The target is arsenate reductase from Actinomycetes.

Target sequence: MTVPEDWAPDACTLPTSDRPLRVAEFDELFTFVVRADRRAPTLLELVLRRIVEAPARDLARRENECCSFFTFQFEPLGDDVVMHIGVPPEQVGVLDALEARAARQ

Starting minibinder: SDEETFRQLLEAYREQGLSPQARLLRHIYEYARREMRRARRRGDRERERRVRREFGEALRQMVRPHGRRLPDEVLEALQ

This is the structural model for those sequences.
Amino acid sequence: MTVPEDWAPDACTLPTSDRPLRVAEFDELFTFVVRADRRAPTLLELVLRRIVEAPARDLARRENECCSFFTFQFEPLGDDVVMHIGVPPEQVGVLDALEARAARQ
Amino acid sequence: SDEETFRQLLEAYREQGLSPQARLLRHIYEYARREMRRARRRGDRERERRVRREFGEALRQMVRPHGRRLPDEVLEALQ
Repeated sequence: MTVPEDWAPDACTLPTSDRPLRVAEFDELFTFVVRADRRAPTLLELVLRRIVEAPARDLARRENECCSFFTFQFEPLGDDVVMHIGVPPEQVGVLDALEARAARQ
Repeated sequence: SDEETFRQLLEAYREQGLSPQARLLRHIYEYARREMRRARRRGDRERERRVRREFGEALRQMVRPHGRRLPDEVLEALQ
């Protein structure tokens, strides 16, 4: 079974026509990922360059508005920032898809 | 000016259907301007240089994959 090209499950309210744009936003952000750490099945941590912290927070906020099951938290780490991405157990596949896309950048 | 060159870049991205990239570039630009202004107010020249360098690196990283999709005059202005 292949990993889905996007992570937008039925639980998300983002219109279908907007999904490719949202995926592109994450893909572009992911080019600034320094390191990805899967801390648990339900928790992914992305170390991002600090220059993209503001857009990462903006994107996380907008994603959370349509996919309320995400938990996004940000923690400073020197000249970087850690983006914590959490999901409930039933959405682990969504996090798998995000991790796979981040690794491909 | 840098502002005019940057505005031209954003317009070129939007015309090529790269609105997600344009959104990210705008955020990065606004962050860099704010942080350089803050550093200048504090007399922190080292911080200002770092932010400017990081912005330049980020901009080049984002432009490189899309170079063939942008107008030549915009690409030349970024060099």

All structures here are models, and every effect on binding is calculated rather than measured.

The first variant is P20A/Q21D/F55L/M62R. Binder P20 rests on target L21, A24 and E25, Q21 on target E28, and M62 on target E28 and F32, while F55 grazes target I51. Predicted binding is greatly reduced, and no reliable complex emerges. An aspartate near E28 could be repelled, and arginine may suit F32 less than methionine does, but neither is tested alone. The starting design remains the current lead.

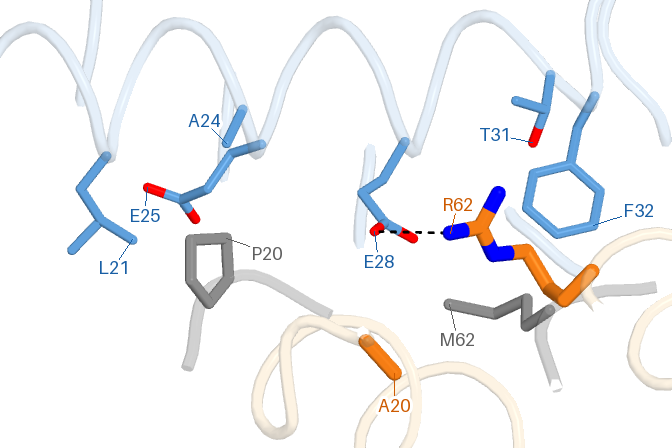
M62R and P20A near target L21, A24, E25, E28 and F32, with old side chains gray, new ones orange and target residues blue. Dashes in these pictures mark polar contacts in a single prediction; the description keeps to bonds found in a majority of the models.

L24M changes a second-helix leucine that lies against target E28, F32 and P55. Predicted binding is essentially unchanged, so leucine stays. Methionine keeps E28 and P55 and trades F32 for target L29 and V52, while binder I28 also leaves F32. One flexible, nonpolar side chain seems to stand in for the other.

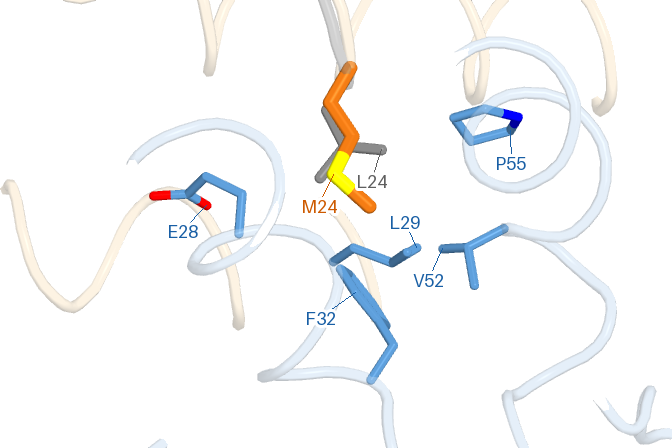
L24M among target E28, L29, F32, V52 and P55.

In Y31W/F55V/Q61F/H66F, binder Y31 sits on target I51, and F55 and H66 just brush target I51 and E28, respectively. Binder Q61 hydrogen-bonds to target T31, including its backbone, and leans on F32. This is a much poorer predicted binder, with no dependable docking. Phenylalanine cannot make Q61's side-chain hydrogen bonds, though any of the mutations could be responsible.

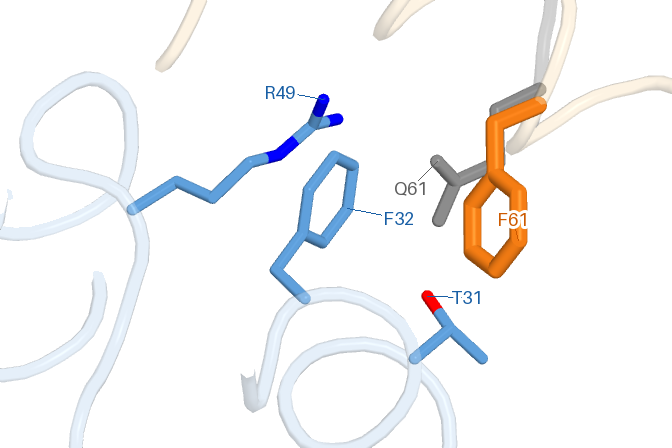
Q61F overlaid on the earlier pose, beside target T31, F32 and R49.

M36R replaces a second-helix methionine that has no lasting contact with the target. Predicted binding is improved, and this becomes the current lead. The arginine makes no steady contact either. Elsewhere, binder Q61 swaps a hydrogen bond to target T31 for packing, and M62 leaves target E28. These shifts don't explain the gain, which may be an indirect effect on the binder's fold or charge.

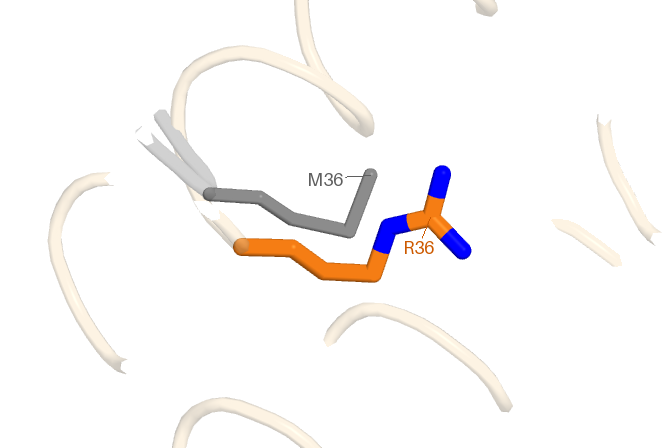
M36R, with no target residue near enough to draw.

Next is R23Y/L24G/Y31I/E54S. Binder R23 forms salt bridges with target E25 and D58, while also lying against the like-charged target R62. Binder L24 covers target E28 and P55, Y31 meets target I51, and E54 skims target R49 and I51. Predicted binding falls sharply, leaving no trustworthy pose. Glycine removes a side chain and tends to destabilize helices, but its share of the loss is unknown.

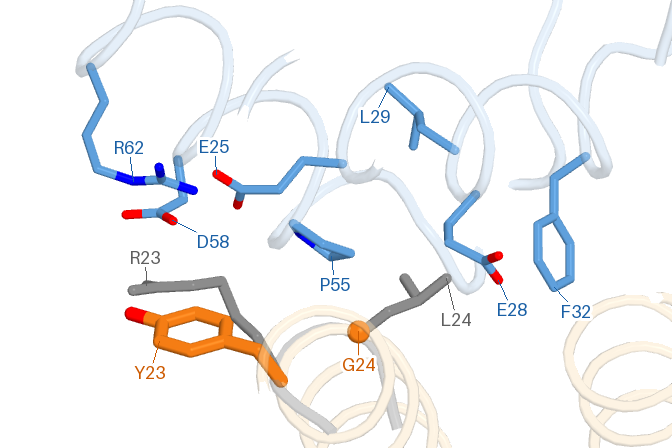
R23Y and L24G overlaid on the earlier pose, near target E25, E28, P55, D58 and R62.

R49E/P65H alters two third-helix residues, neither in steady contact with the target. The variant is a better predicted binder and takes over as the current lead. Binder E49 still makes no steady contact, but H65 packs against target D27, E28 and T31 and hydrogen-bonds to E28 and Q105, while binder H66 gives up its hydrogen bond to E28. The new contacts, perhaps helped by removing a helical proline, make P65H the likelier contributor, although it isn't isolated.

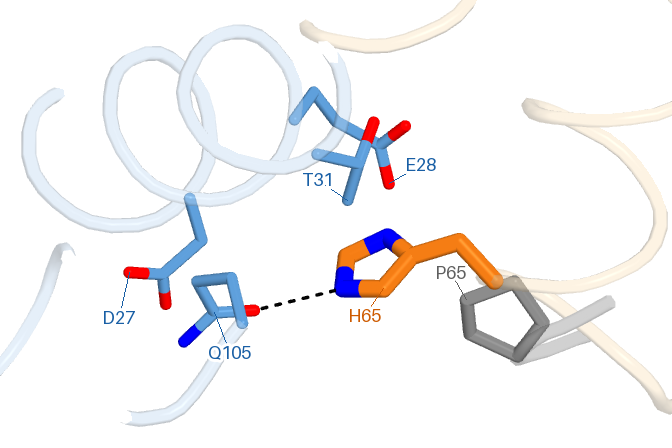
P65H with target D27, E28, T31 and Q105.

E54L swaps a third-helix glutamate that only grazes target I51. Predicted binding is greatly reduced, so glutamate is kept. Leucine hardly reaches I51 either. Binder H65 stops packing on target E28, and H66 regains its hydrogen bond there. The contacts offer little explanation for so large a drop.

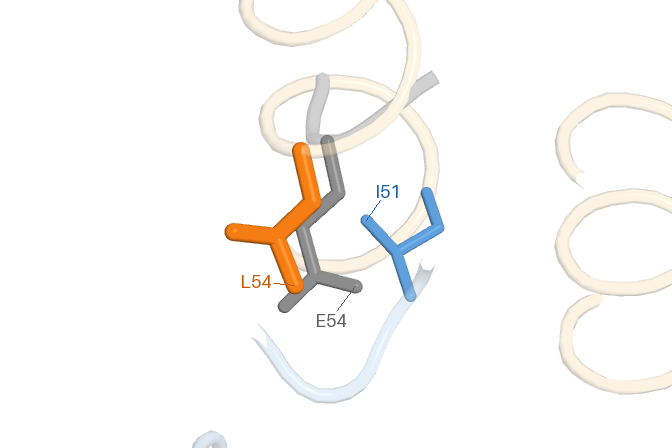
E54L beside target I51.

R23D/E54L pairs that mutation with replacement of the binder arginine that bridges target E25 and D58. The result is a far poorer predicted binder than the current lead. Binder D23 loses the salt bridges and sits near the like-charged target E25. Binder L54 now touches target D79, which also pairs with binder R47, and H65 loses target D27 and its hydrogen bond to E28. Since E54L alone causes a large drop, this says little about R23D.

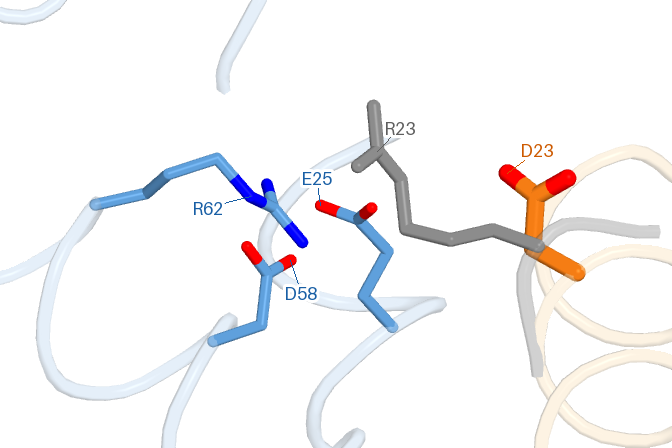
R23D near target E25, D58 and R62.

A58P changes the small third-helix residue that rests on target F32. Predicted binding drops steeply, and the model finds no convincing complex. Proline lacks the backbone NH that a helix needs, so it probably distorts this stretch of the binding face.

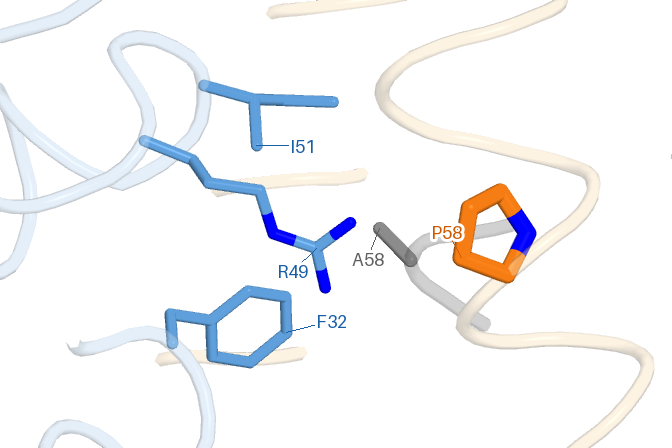
A58P overlaid on the earlier pose, near target F32, R49 and I51.

One turn along, Q61P replaces the binder glutamine lying against target T31 and F32. This is a much poorer predicted binder, also without a reliable pose. Proline likely disturbs the helix, and it has neither glutamine's reach nor its hydrogen-bond donor.

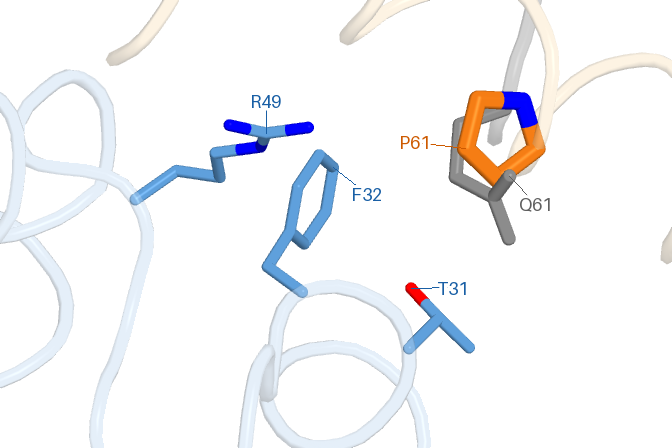
Q61P beside target T31, F32 and R49.

H65W enlarges the binder ring that sits on target D27, E28 and T31 and hydrogen-bonds to E28 and Q105. Predicted binding is severely reduced, with no well-defined docking. Tryptophan's fused rings may be too bulky for a spot that accommodates histidine.

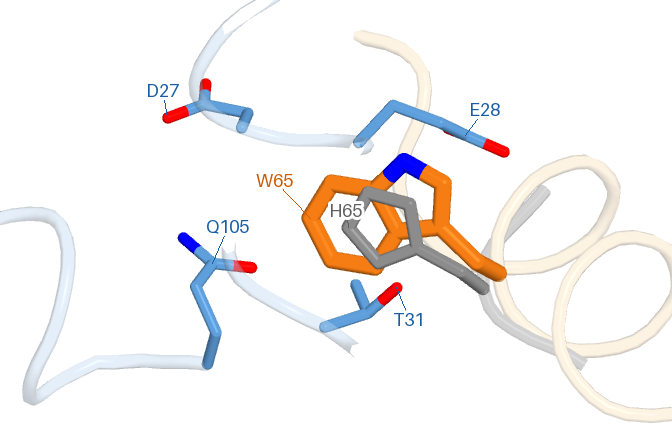
H65W with target D27, E28, T31 and Q105.

In Q21Y/R23N/E54Y/F55V, binder Q21 starts out packed against and hydrogen-bonded to target E28, R23 bridges target E25 and D58, and E54 and F55 lightly touch target I51. The variant is a far poorer predicted binder and yields no credible pose. Lost polar contacts, removal of E54 or looser packing within the binder could each contribute.

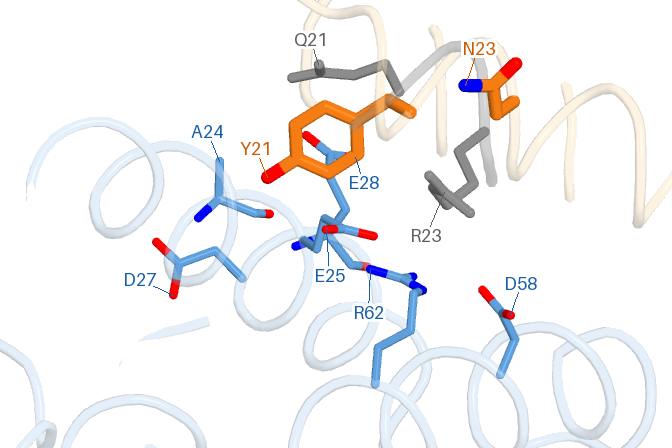
R23N and Q21Y overlaid on the earlier pose, near target E25, E28, D58 and R62.

I28Y changes a second-helix isoleucine nestled against target I51 and V52. Predicted binding suffers a large loss, and no clear binding mode remains. This nonpolar patch presumably suits a compact aliphatic side chain better than a long ring tipped with a hydroxyl.

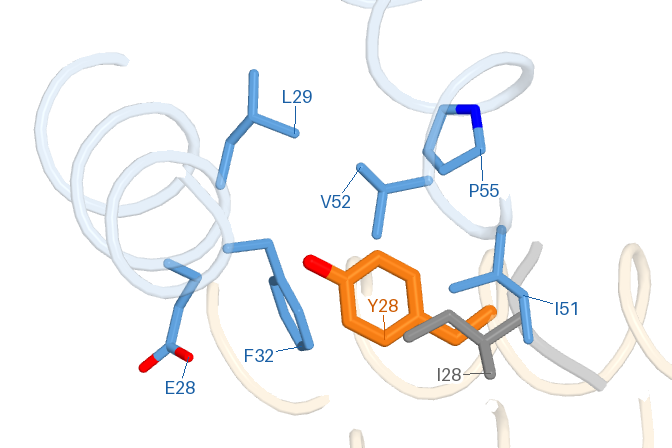
I28Y among target F32, I51, V52 and P55.

R23M/L24F/E57N/A58E spans both binding helices. Binder R23 pairs with target E25 and D58, L24 lies on target E28 and P55, E57 brushes target R49, and A58 meets target F32. Predicted binding is greatly reduced. Binder M23 only packs on E25, F24 adds target L29 and F32, N57 has no steady partner, and E58 lies against target I51. Binder Q61 loses its packing on target T31 and F32. A charge against nonpolar I51 and a displaced third helix are plausible causes, though the mutations can't be separated.

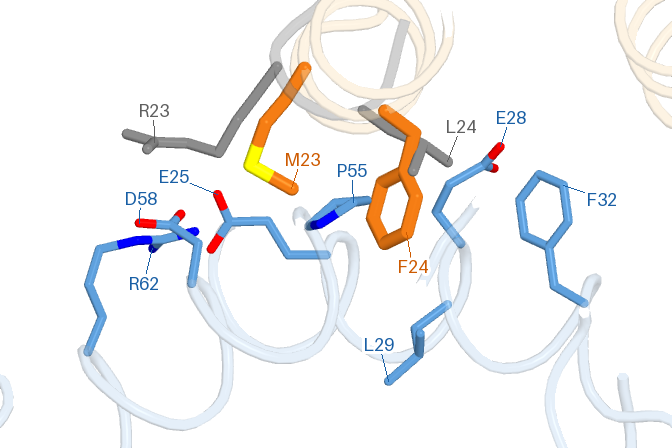
L24F and R23M near target E25, E28, L29, F32, P55 and D58.

E57W replaces the binder glutamate at the fringe of target R49. It gives a much poorer predicted binder. Tryptophan does pack on target F32 and R49, but binder Q61 leaves target T31, and H65 loses target D27 and its hydrogen bond to E28. The added bulk may lever the third helix out of its seat.

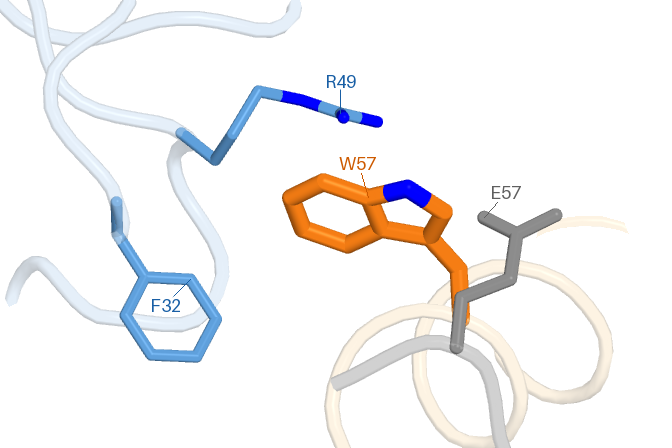
W57 from the E57W mutation against target F32 and R49.

L24N puts a polar residue where the binder's leucine touches target E28 and P55. Predicted binding is about the same, and the current lead stands. Asparagine retains only P55. Binder P20 leaves target L21 and A24, and Q21 loses its hydrogen bond to E28, while binder H27, R47 and H66 pick up target A54, D79 and E28, respectively. These shifts may offset each other. Together with L24M, this suggests a tolerant position.

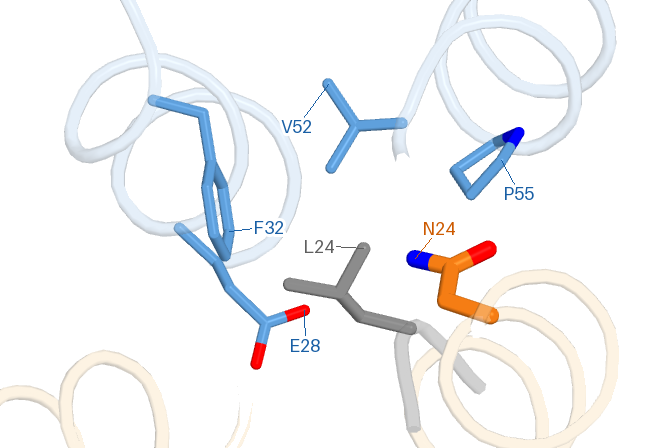
L24N near target E28, F32, V52 and P55.

A58V modestly enlarges the binder alanine on target F32. Predicted binding is far weaker, so alanine stays. Valine keeps F32 and adds target I51, but the contacts of binder Q61 and H65 suffer the same losses as with E57W. A branched side chain may crowd this close approach, and valine is also less comfortable in a helix.

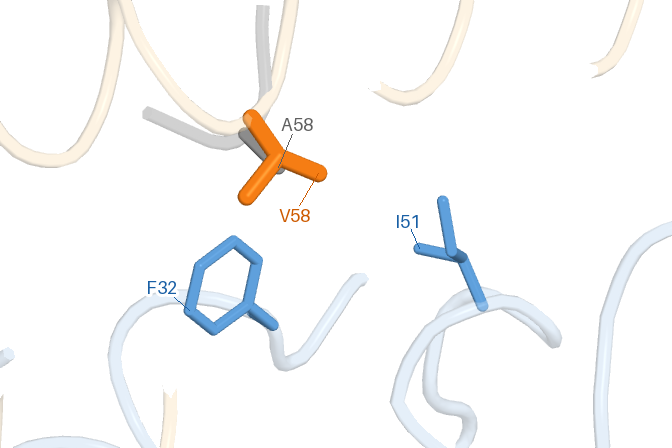
A58V beside target F32 and I51.

In R23D/L24M/Q61K/H65F, binder R23 initially bridges target E25 and D58 next to target R62, L24 contacts target E28 and P55, and Q61 contacts target T31 and F32. Binder H65 lies on target D27, E28 and T31, with hydrogen bonds to E28 and Q105. Predicted binding is improved, making this the current lead.

Binder D23 has no steady contact, and M24 adds target F32. Binder K61 keeps glutamine's packing and hydrogen-bonds to the backbone of target T31. Binder F65 keeps histidine's packing without its hydrogen bonds, while H66 bonds to target E28 and R47 pairs with target D79. Lysine's long donor arm and phenylalanine's similarly flat ring could both help, but no single mutation can be credited. Evidently this combination can do without R23's salt bridges.

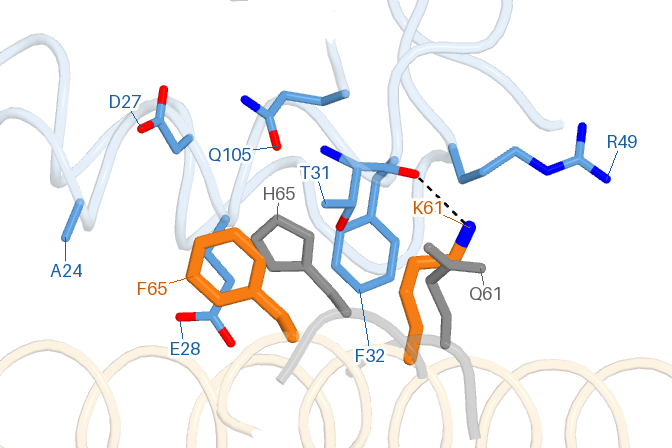
H65F and Q61K with target D27, E28, T31, F32 and Q105.

That variant is the best overall and a far better predicted binder than the start, with a confidently modelled interface. It carries R23D/L24M/M36R/R49E/Q61K/P65F.

Final sequence: SDEETFRQLLEAYREQGLSPQADMLRHIYEYARRERRRARRRGDREREERVRREFGEALRKMVRFHGRRLPDEVLEALQ

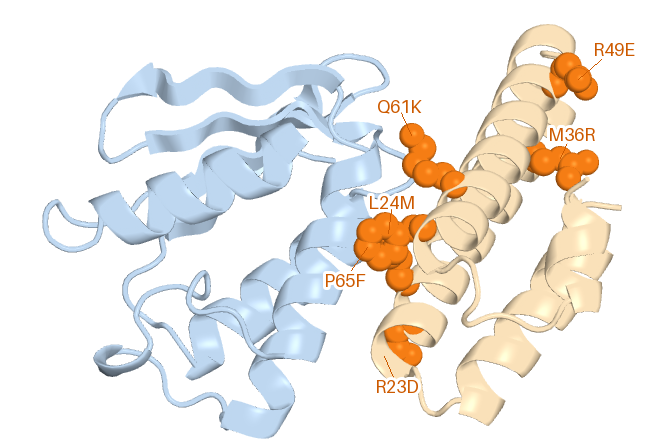
The final complex, with the target pale blue, the binder pale orange and side chains that differ from the start as orange spheres.

The predictions favor a binder that lays two helices over the target's nonpolar F32, I51, V52 and P55 and the adjoining D27, E28 and T31. On the second helix, they favor a compact aliphatic residue at 28 for target I51 and V52, flanked by H27 and Y31. Position 24 accepts leucine, methionine or asparagine.

On the third helix, the preference is for alanine at 58 against target F32, a long hydrogen-bond donor such as lysine or glutamine at 61 by target T31, and a single ring, phenylalanine or histidine, at 65. Binder M62 and H66 meet target E28, and binder R47 and R50 pair with target D79, though none of these is tested alone. The glutamates at 54 and 57 are best kept, even though E54 ends up near the like-charged D79, and arginine at 36 is favored despite making no steady contact.

The models disfavor proline at 58 or 61, valine at 58, tyrosine at 28, leucine at 54, and tryptophan at 57 or 65. Extra nonpolar contact appears to be a poor trade when it unseats binder residues 61 and 65.